# Nanobody variants against a bacterial superoxide dismutase

Target, bacterial superoxide dismutase: MKILAYDNFKPGVTLDDLRPYLRDEVSNVWRLWKAGIVRENYARADVGGVIIVFELDSVEQAMRYTDDFPLSKAGLLEWHFIAFDAPLPLEFLFDPSVDIAKPWDRTAA

Starting nanobody, numbered sequentially along the chain: QLQLVESGGGLVQAGGSMRLSCAASRNLYYYEMGWHRQAPGKQRELVAKIDQFGSDYADSVKGRFTISRDNTKNTVYLQMNSLKVEDTAVYYCAALDLLRDETYWGQGTQVTVSS

Predicted complex (target, then binder):
């Protein structure tokens, strides 16, 4: 199962608050990436923060990993989670009963 | 390796405006970005700096210059308004790598303010 996790810095956090934890934070992400627990990791472009895609069994499991991050333990982060999967099983295109040439009906109201 | 490319310098009349740009070769998440300047015969001085939490300015430019960043373009800007002859200098983009504690510098761009 995939879980999207993204964080926000808590109000009043400064760069100096982060500095003691930055190396350990990056090292923790690397360790989880090597273990196949973190699949993807990105910097947010909208605000300060990161996006993590986990491969785990539940949101609760993802919460345990993010709670263990150095910045989380220091009380500097707030995490948010969205479990997700493909919206449509593409394998139905290989079902012989499906007519993939039939157009989407935009006139049905 | 992080690469920084400055642009936007040139000649401007006193009281005028100019915007400098600094394009980075990667995202700036773990960097403190800054603009420094060096006038002839003087030491290089910090003008403005910015990170994901805020910005700070040298007293000599406060209220006239604005530093900003566009994380989608990996670019830092310096908007310079109400320019004075004393603002004439080579302006350098700088990036402090917060993980390695190393500073990367651009090549500099000349700003000349004429009276």
């Amino acid at each position: 199962m995939k879980i999207l996790a993204y964080d926000n810095f808590k109000p009043g956090v400064t760069l100096d608050d982060l500095r003691p934890y930055l190396r350990d934070e990056v090292s923790n992400v690397w360790r989880l990436w090597k273990a196949g627990i973190v699949r993807e990791n990105y910097a947010r472009a909208d605000v300060g923060g990161v996006i993590i895609v986990f491969e785990l069994d539940s949101v609760e499991q993802a919460m345990r990993y993010t709670d263990d991050f150095p910045l989380s333990k220091a009380g500097l982060l707030e995490w948010h989670f969205i479990a997700f999967d493909a919206p449509l099983p593409l394998e139905f295109l290989f079902d012989p009963s499906v007519d993939i040439a039939k157009p989407w009906d935009r006139t049905a109201a | 390796q992080l690469q920084l490319v400055e642009s936007g310098g040139g000649l401007v009349q006193a009281g005028g405006s100019m915007r400098l740009s600094c394009a980075a070769s990667r995202n700036l998440y773990y960097y403190e970005m800054g603009w420094h300047r060096q006038a002839p015969g003087k030491q290089r001085e910090l003008v403005a700096k910015i990170d994901q939490f805020g910005s700070d300015y040298a007293d000599s430019v406060k209220g006239r210059f604005t530093i900003s960043r566009d994380n989608t373009k990996n670019t830092v800007y310096l908007q310079m308004n109400s320019l004075k002859v004393e603002d004439t200098a080579v302006y350098y983009c700088a990036a402090l790598d917060l993980l390695r504690d190393e500073t990367y510098w651009g090549q500099g761009t000349q700003v000349t303010v004429s009276s």

All structures and binding changes described here were predicted computationally, not measured.

## CDR2, CDR3 and the target's helical surface

In the first step, the binder mutations p.Phe53Thr/p.Leu96Phe were predicted to benefit binding relative to the starting design. In CDR2, Phe53 had rested against the target's Phe9, Val13, Thr14, Leu15 and Leu18. The smaller Thr53 kept most of this packing and hydrogen-bonded to the backbone of Leu15, while its neighbor Gln52 gained contact with target Phe9 and Leu18. In CDR3, Phe96 lay against target Arg19, which leucine had only grazed. Either mutation could have supplied the gain, and both entered the working design.

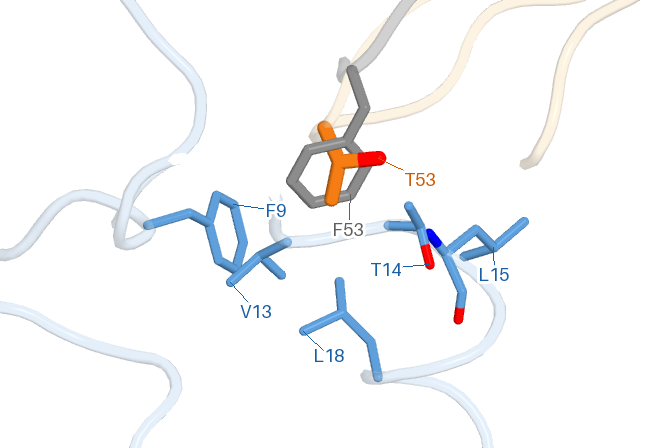
The p.Phe53Thr site with target Phe9, Val13, Thr14, Leu15 and Leu18, showing the old side chain in gray, the new one in orange and target residues in blue. Throughout, dashed lines are the polar contacts of just the one model drawn; the discussion ignores those that don't recur across predictions.

For the binder carrying p.Arg100Glu, predicted association was favored over the working design. Arg100 in CDR3 had scarcely reached target Arg23, whereas glutamate formed a salt bridge with it. The benefit may have come from removing a positive charge near another positive charge, and need not have depended on the bridge itself. The mutation was kept.

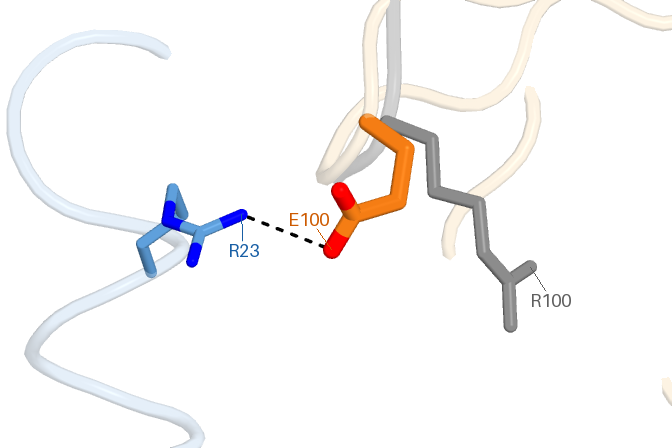
The p.Arg100Glu mutation beside target Arg23.

## CDR1 at the Gly49 loop and CDR3 at the helix

With p.Tyr29Trp, the binder was expected to bind less strongly. Tyr29 in CDR1 had packed against target Ala43, Gly49 and Val50 and hydrogen-bonded to the Gly49 backbone. Tryptophan kept the packing and added target Gly48, but lost the hydrogen bond. A larger ring apparently could not make up for a well-placed hydroxyl, and Tyr29 stayed.

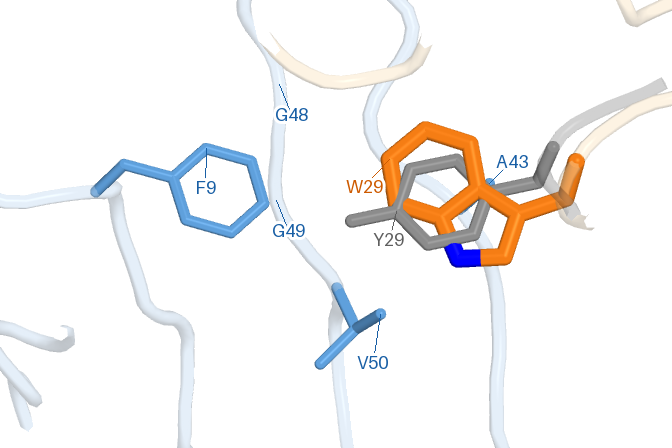
The p.Tyr29Trp mutation among target Phe9, Ala43, Gly48, Gly49 and Val50.

When p.Tyr29Leu/p.Leu98Val was introduced into the working design, computed binding was greatly weakened. Tyr29 had held the target's Gly49 loop, and Leu98 in CDR3 had sat against target Leu15 and Leu22. The variant could not be placed reliably on the target, leaving no new contacts to examine. Both side chains became smaller, but their shares of the loss could not be separated, and neither mutation was retained.

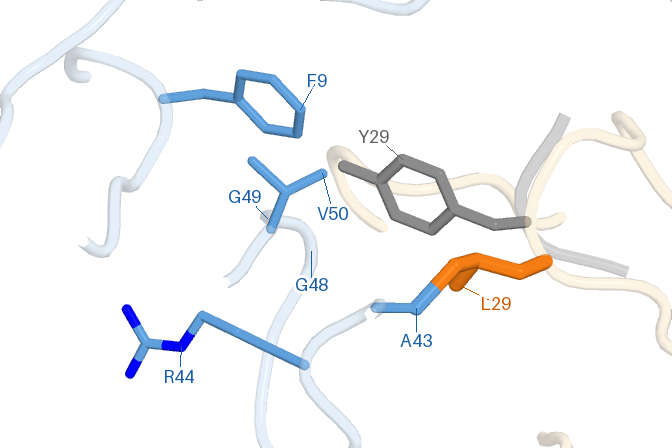
The p.Tyr29Leu site with target Phe9, Ala43, Arg44, Gly48, Gly49 and Val50.

The p.Leu98Met mutant showed sharply diminished binding in the prediction. No dependable binding arrangement emerged, although methionine is hydrophobic and close to leucine in size. This suggested that the branched shape of the binder's Leu98 mattered for its fit against target Leu15 and Leu22. The working design kept leucine.

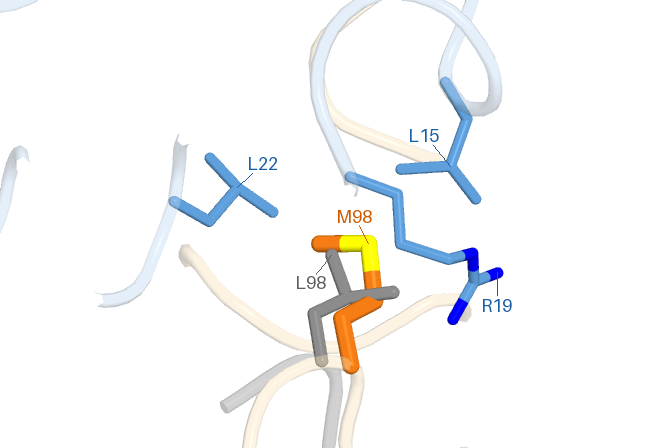
The p.Leu98Met mutation near target Leu15, Arg19 and Leu22.

## The hydrophobic patch around Phe9, Leu18 and Leu22

The mutation p.Gln52Met was likely, by the model's estimate, to be beneficial for binding. Gln52 in CDR2 had contacted target Phe9 and Leu18, and methionine held on to these while extending to Leu22. A flexible, nonpolar side chain probably suited this oily patch better than a polar amide. The binder's Thr53 lost its packing against target Val13, as did its Leu99 against target Arg23, but Met52 was carried forward.

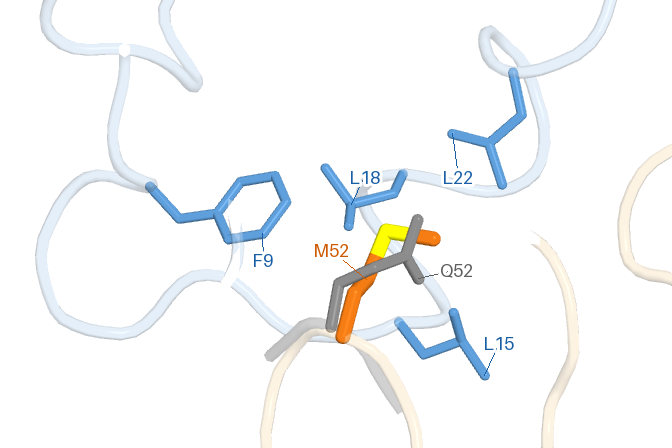
The p.Gln52Met mutation with target Phe9, Leu15, Leu18 and Leu22.

For the binder carrying p.Leu98Trp, modelled association was strongly disfavored relative to the working design. Leu98 by then lay against target Leu15, Arg19 and Leu22, and the tryptophan variant gave no trustworthy structure of the complex. The bulky ring may have been a poor match for a site that suited leucine's shape. It was not adopted.

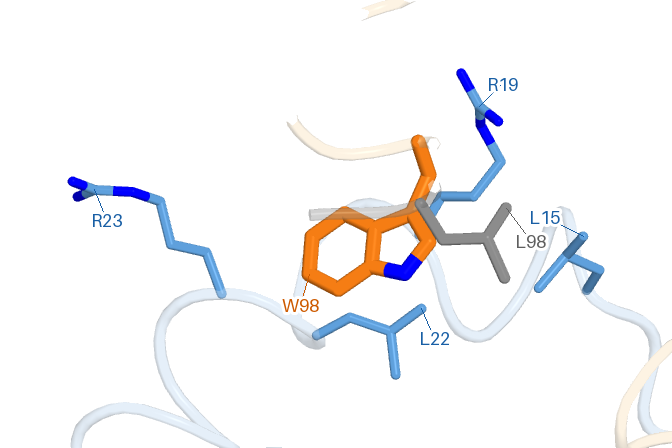
The p.Leu98Trp mutation alongside target Leu15, Arg19, Leu22 and Arg23.

Edited by p.Met52Asn, the binder was predicted to bind far less strongly. Met52 had spanned target Phe9, Leu18 and Leu22, whereas the position of the asparagine variant on the target remained uncertain. A short, polar side chain would plausibly cover this patch poorly and be costly to bury there. Met52 remained.

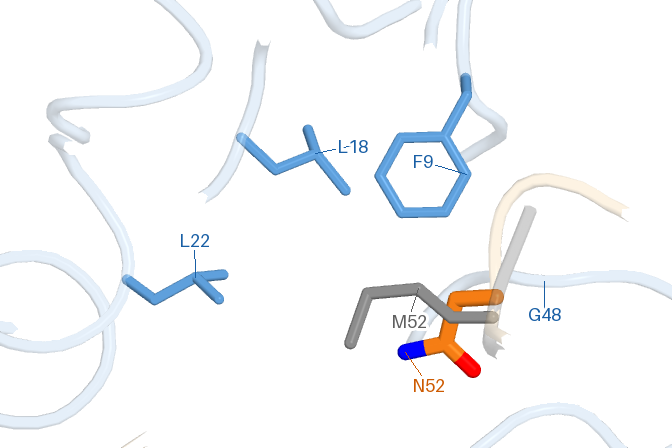
The p.Met52Asn mutation with target Phe9, Leu18, Leu22 and Gly48.

When p.Met52Phe/p.Asp101Trp was introduced, predicted binding was severely weakened. Phe52 kept methionine's partners and added target Leu15. In CDR3, Trp101 merely leaned on target Arg19, where Asp101 had made a salt bridge. Elsewhere, the binder's Tyr29 lost its packing against target Gly49 and Val50, and its Thr53 came away from target Phe9. The missing charge pair, displacement by the larger rings, or both could have been responsible, and the mutations were dropped.

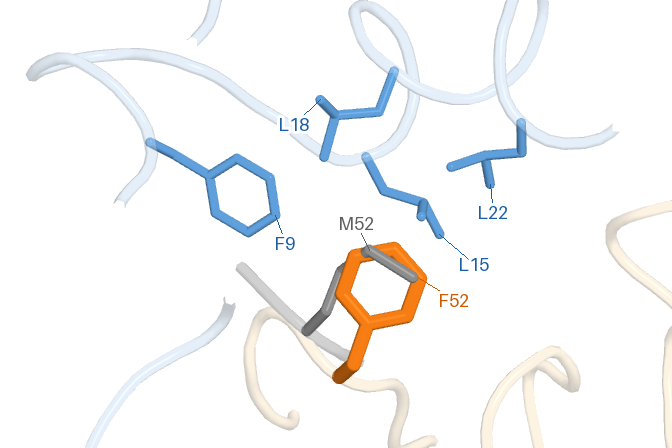
The p.Met52Phe site among target Phe9, Leu15, Leu18 and Leu22.

The p.Glu32Ile/p.Met52Leu mutant had diminished computed binding. In CDR1, Ile32 touched target Leu15 just as glutamate had. Leu52 stayed against target Phe9 and Leu18 but fell short of Leu22. Leucine's shorter reach was a possible cause, although the step did not separate it from the loss of charge at binder position 32. The working design was unchanged.

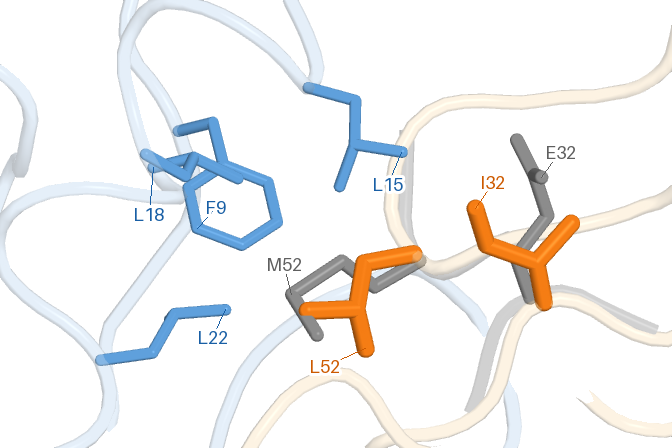
The p.Glu32Ile/p.Met52Leu mutations with target Phe9, Leu15, Leu18 and Leu22.

## The Ala43 and Val50 strands and the helix near Arg23

The pair p.Tyr29Phe/p.Met52Ile was predicted to be highly detrimental to binding. Phe29 preserved the packing against target Ala43, Gly49 and Val50 but, lacking a hydroxyl, made no hydrogen bond to Gly49. Ile52 contacted target Phe9 and Leu18 without reaching Leu22, while the binder's Thr53 regained target Val13. Each seemingly conservative mutation thus removed a specific interaction, and either loss might have mattered. Neither was kept.

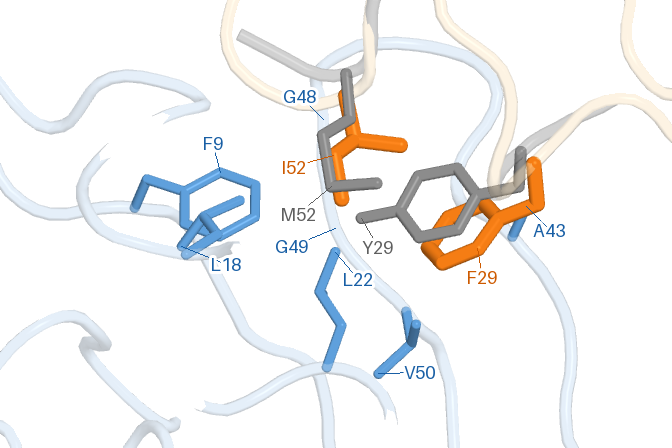
The p.Tyr29Phe/p.Met52Ile mutations with target Phe9, Leu18, Leu22, Ala43, Gly49 and Val50.

For the binder carrying p.Tyr29Thr/p.Leu99Ile, association was heavily disfavored in the model. Thr29 only brushed target Ala43, giving up tyrosine's packing and hydrogen bond. In CDR3, Leu99 had covered target Leu22 and Val26, whereas Ile99 lay against Arg23 instead. Hydrophobic contact was lost in both loops, so the blame could not be assigned to one, and the pair was set aside.

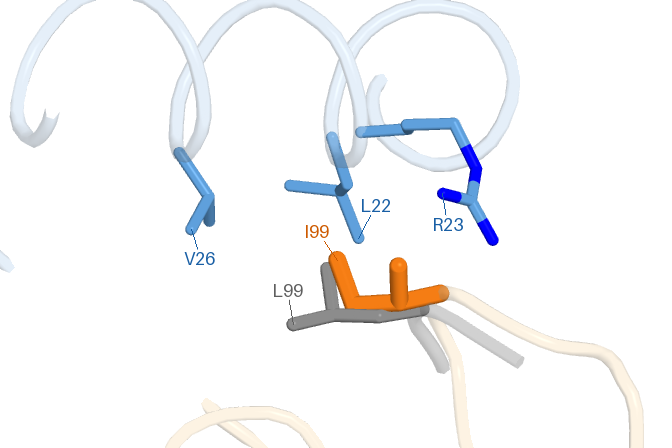
The p.Leu99Ile site beside target Leu22, Arg23 and Val26.

With p.Tyr29Glu alone, the binder was expected to bind much less strongly. Glutamate still met target Ala43 but lost Gly49 and Val50, along with the backbone hydrogen bond. A charged, flexible side chain apparently replaced neither the broad ring nor its hydrogen-bond-donating hydroxyl. The working design retained Tyr29.

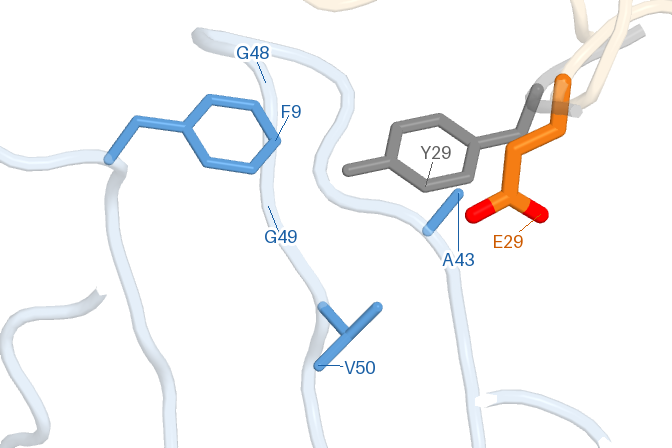
The p.Tyr29Glu mutation among target Phe9, Ala43, Gly48, Gly49 and Val50.

When p.Glu100Leu was introduced, predicted binding was left essentially unchanged. The salt bridge to target Arg23 gave way to a glancing contact, while the binder's Leu99 gained packing against that arginine. The bridge therefore seemed dispensable: either the new packing compensated, or the earlier gain at this position had come mainly from removing Arg100. With no advantage to leucine, Glu100 stayed.

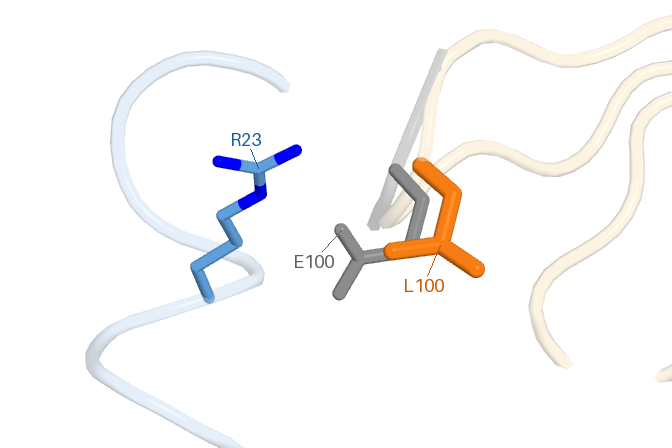
The p.Glu100Leu mutation beside target Arg23.

## CDR1 across Ala43, Leu15 and Val26

The p.Tyr29Gln/p.Glu32Met mutant showed diminished binding in the model. Gln29 retained only target Ala43 from tyrosine's partners, and Met32 hardly met target Leu15, against which glutamate had packed. The loss was consistent with the other replacements of Tyr29, though the contacts did not explain why it was milder than with p.Tyr29Glu. Neither mutation was carried forward.

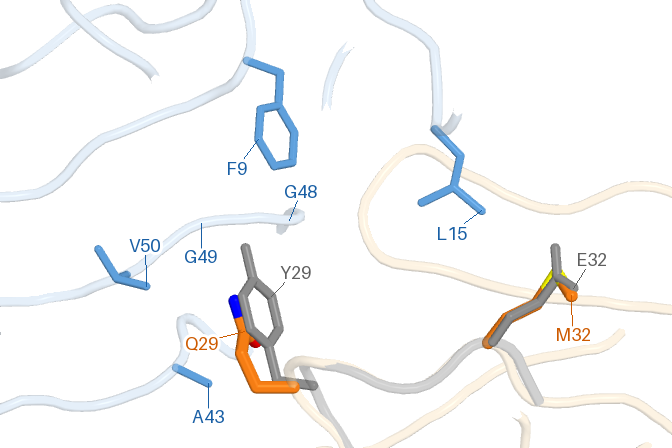
The p.Tyr29Gln/p.Glu32Met mutations with target Phe9, Leu15, Ala43, Gly48, Gly49 and Val50.

The mutation p.Tyr30Ile was predicted to be very detrimental relative to the working design. Tyr30 in CDR1 had rested on target Val26, while isoleucine made no consistent contact with the target. The binder's Tyr29 also lost its packing against target Gly49, and its Leu99 shifted from target Val26 to Arg23. These wider changes suggested that the Tyr30 ring helped to position other interface residues, and it was retained.

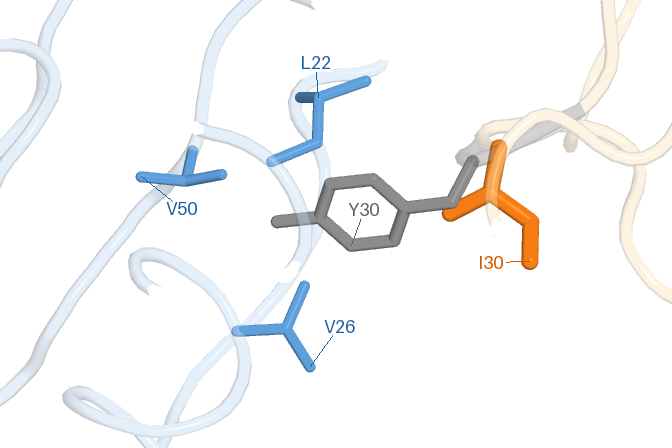
The p.Tyr30Ile mutation near target Leu22, Val26 and Val50.

## The interface as a whole

The best design overall carried p.Gln52Met/p.Phe53Thr/p.Leu96Phe/p.Arg100Glu. It was predicted to bind far better than the starting nanobody, with moderate confidence in the modelled interface.

Its sequence: QLQLVESGGGLVQAGGSMRLSCAASRNLYYYEMGWHRQAPGKQRELVAKIDMTGSDYADSVKGRFTISRDNTKNTVYLQMNSLKVEDTAVYYCAAFDLLEDETYWGQGTQVTVSS

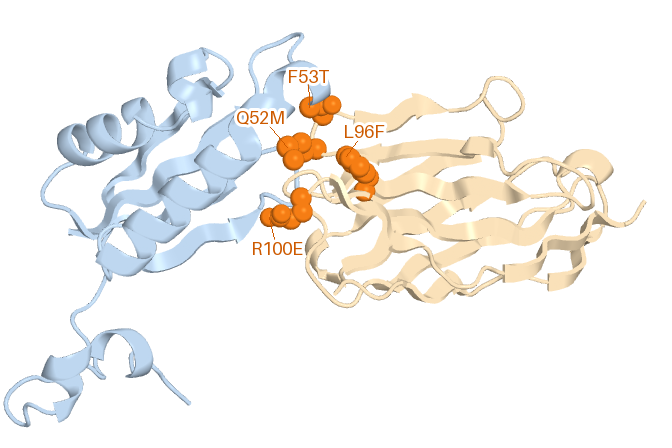
The whole final complex, with the target in pale blue, the binder in pale orange and the side chains that differ from the start as orange spheres.

The predictions favored closely fitted, nonpolar side chains over the target's Phe9, Leu15, Leu18, Leu22 and Val26. At binder position 52, methionine did best, reaching from target Phe9 to Leu22. Polar amides did worse, as did leucine, isoleucine and phenylalanine, although these last were tried only alongside other mutations. Position 98 favored leucine, with methionine and tryptophan each causing a large predicted loss. The binder's Leu99 and Tyr30 covered target Val26, with the more direct evidence supporting tyrosine at 30.

At the target's Gly49 loop, the predictions favored tyrosine at binder position 29, which combined ring packing with a hydrogen bond to the backbone. Every variant that replaced it fared worse. The binder's Thr53 and Phe96 were supported only as a pair, and the hydrogen bond first made by Thr53 was absent from the final model.

Near the target's arginines, the predictions favored keeping the binder's Asp101 opposite Arg19, though it was never changed alone, and either glutamate or leucine at position 100 opposite Arg23. They argued against a positive charge at 100, polar side chains at 52, reshaping Leu98, and giving up either tyrosine at 29 or 30.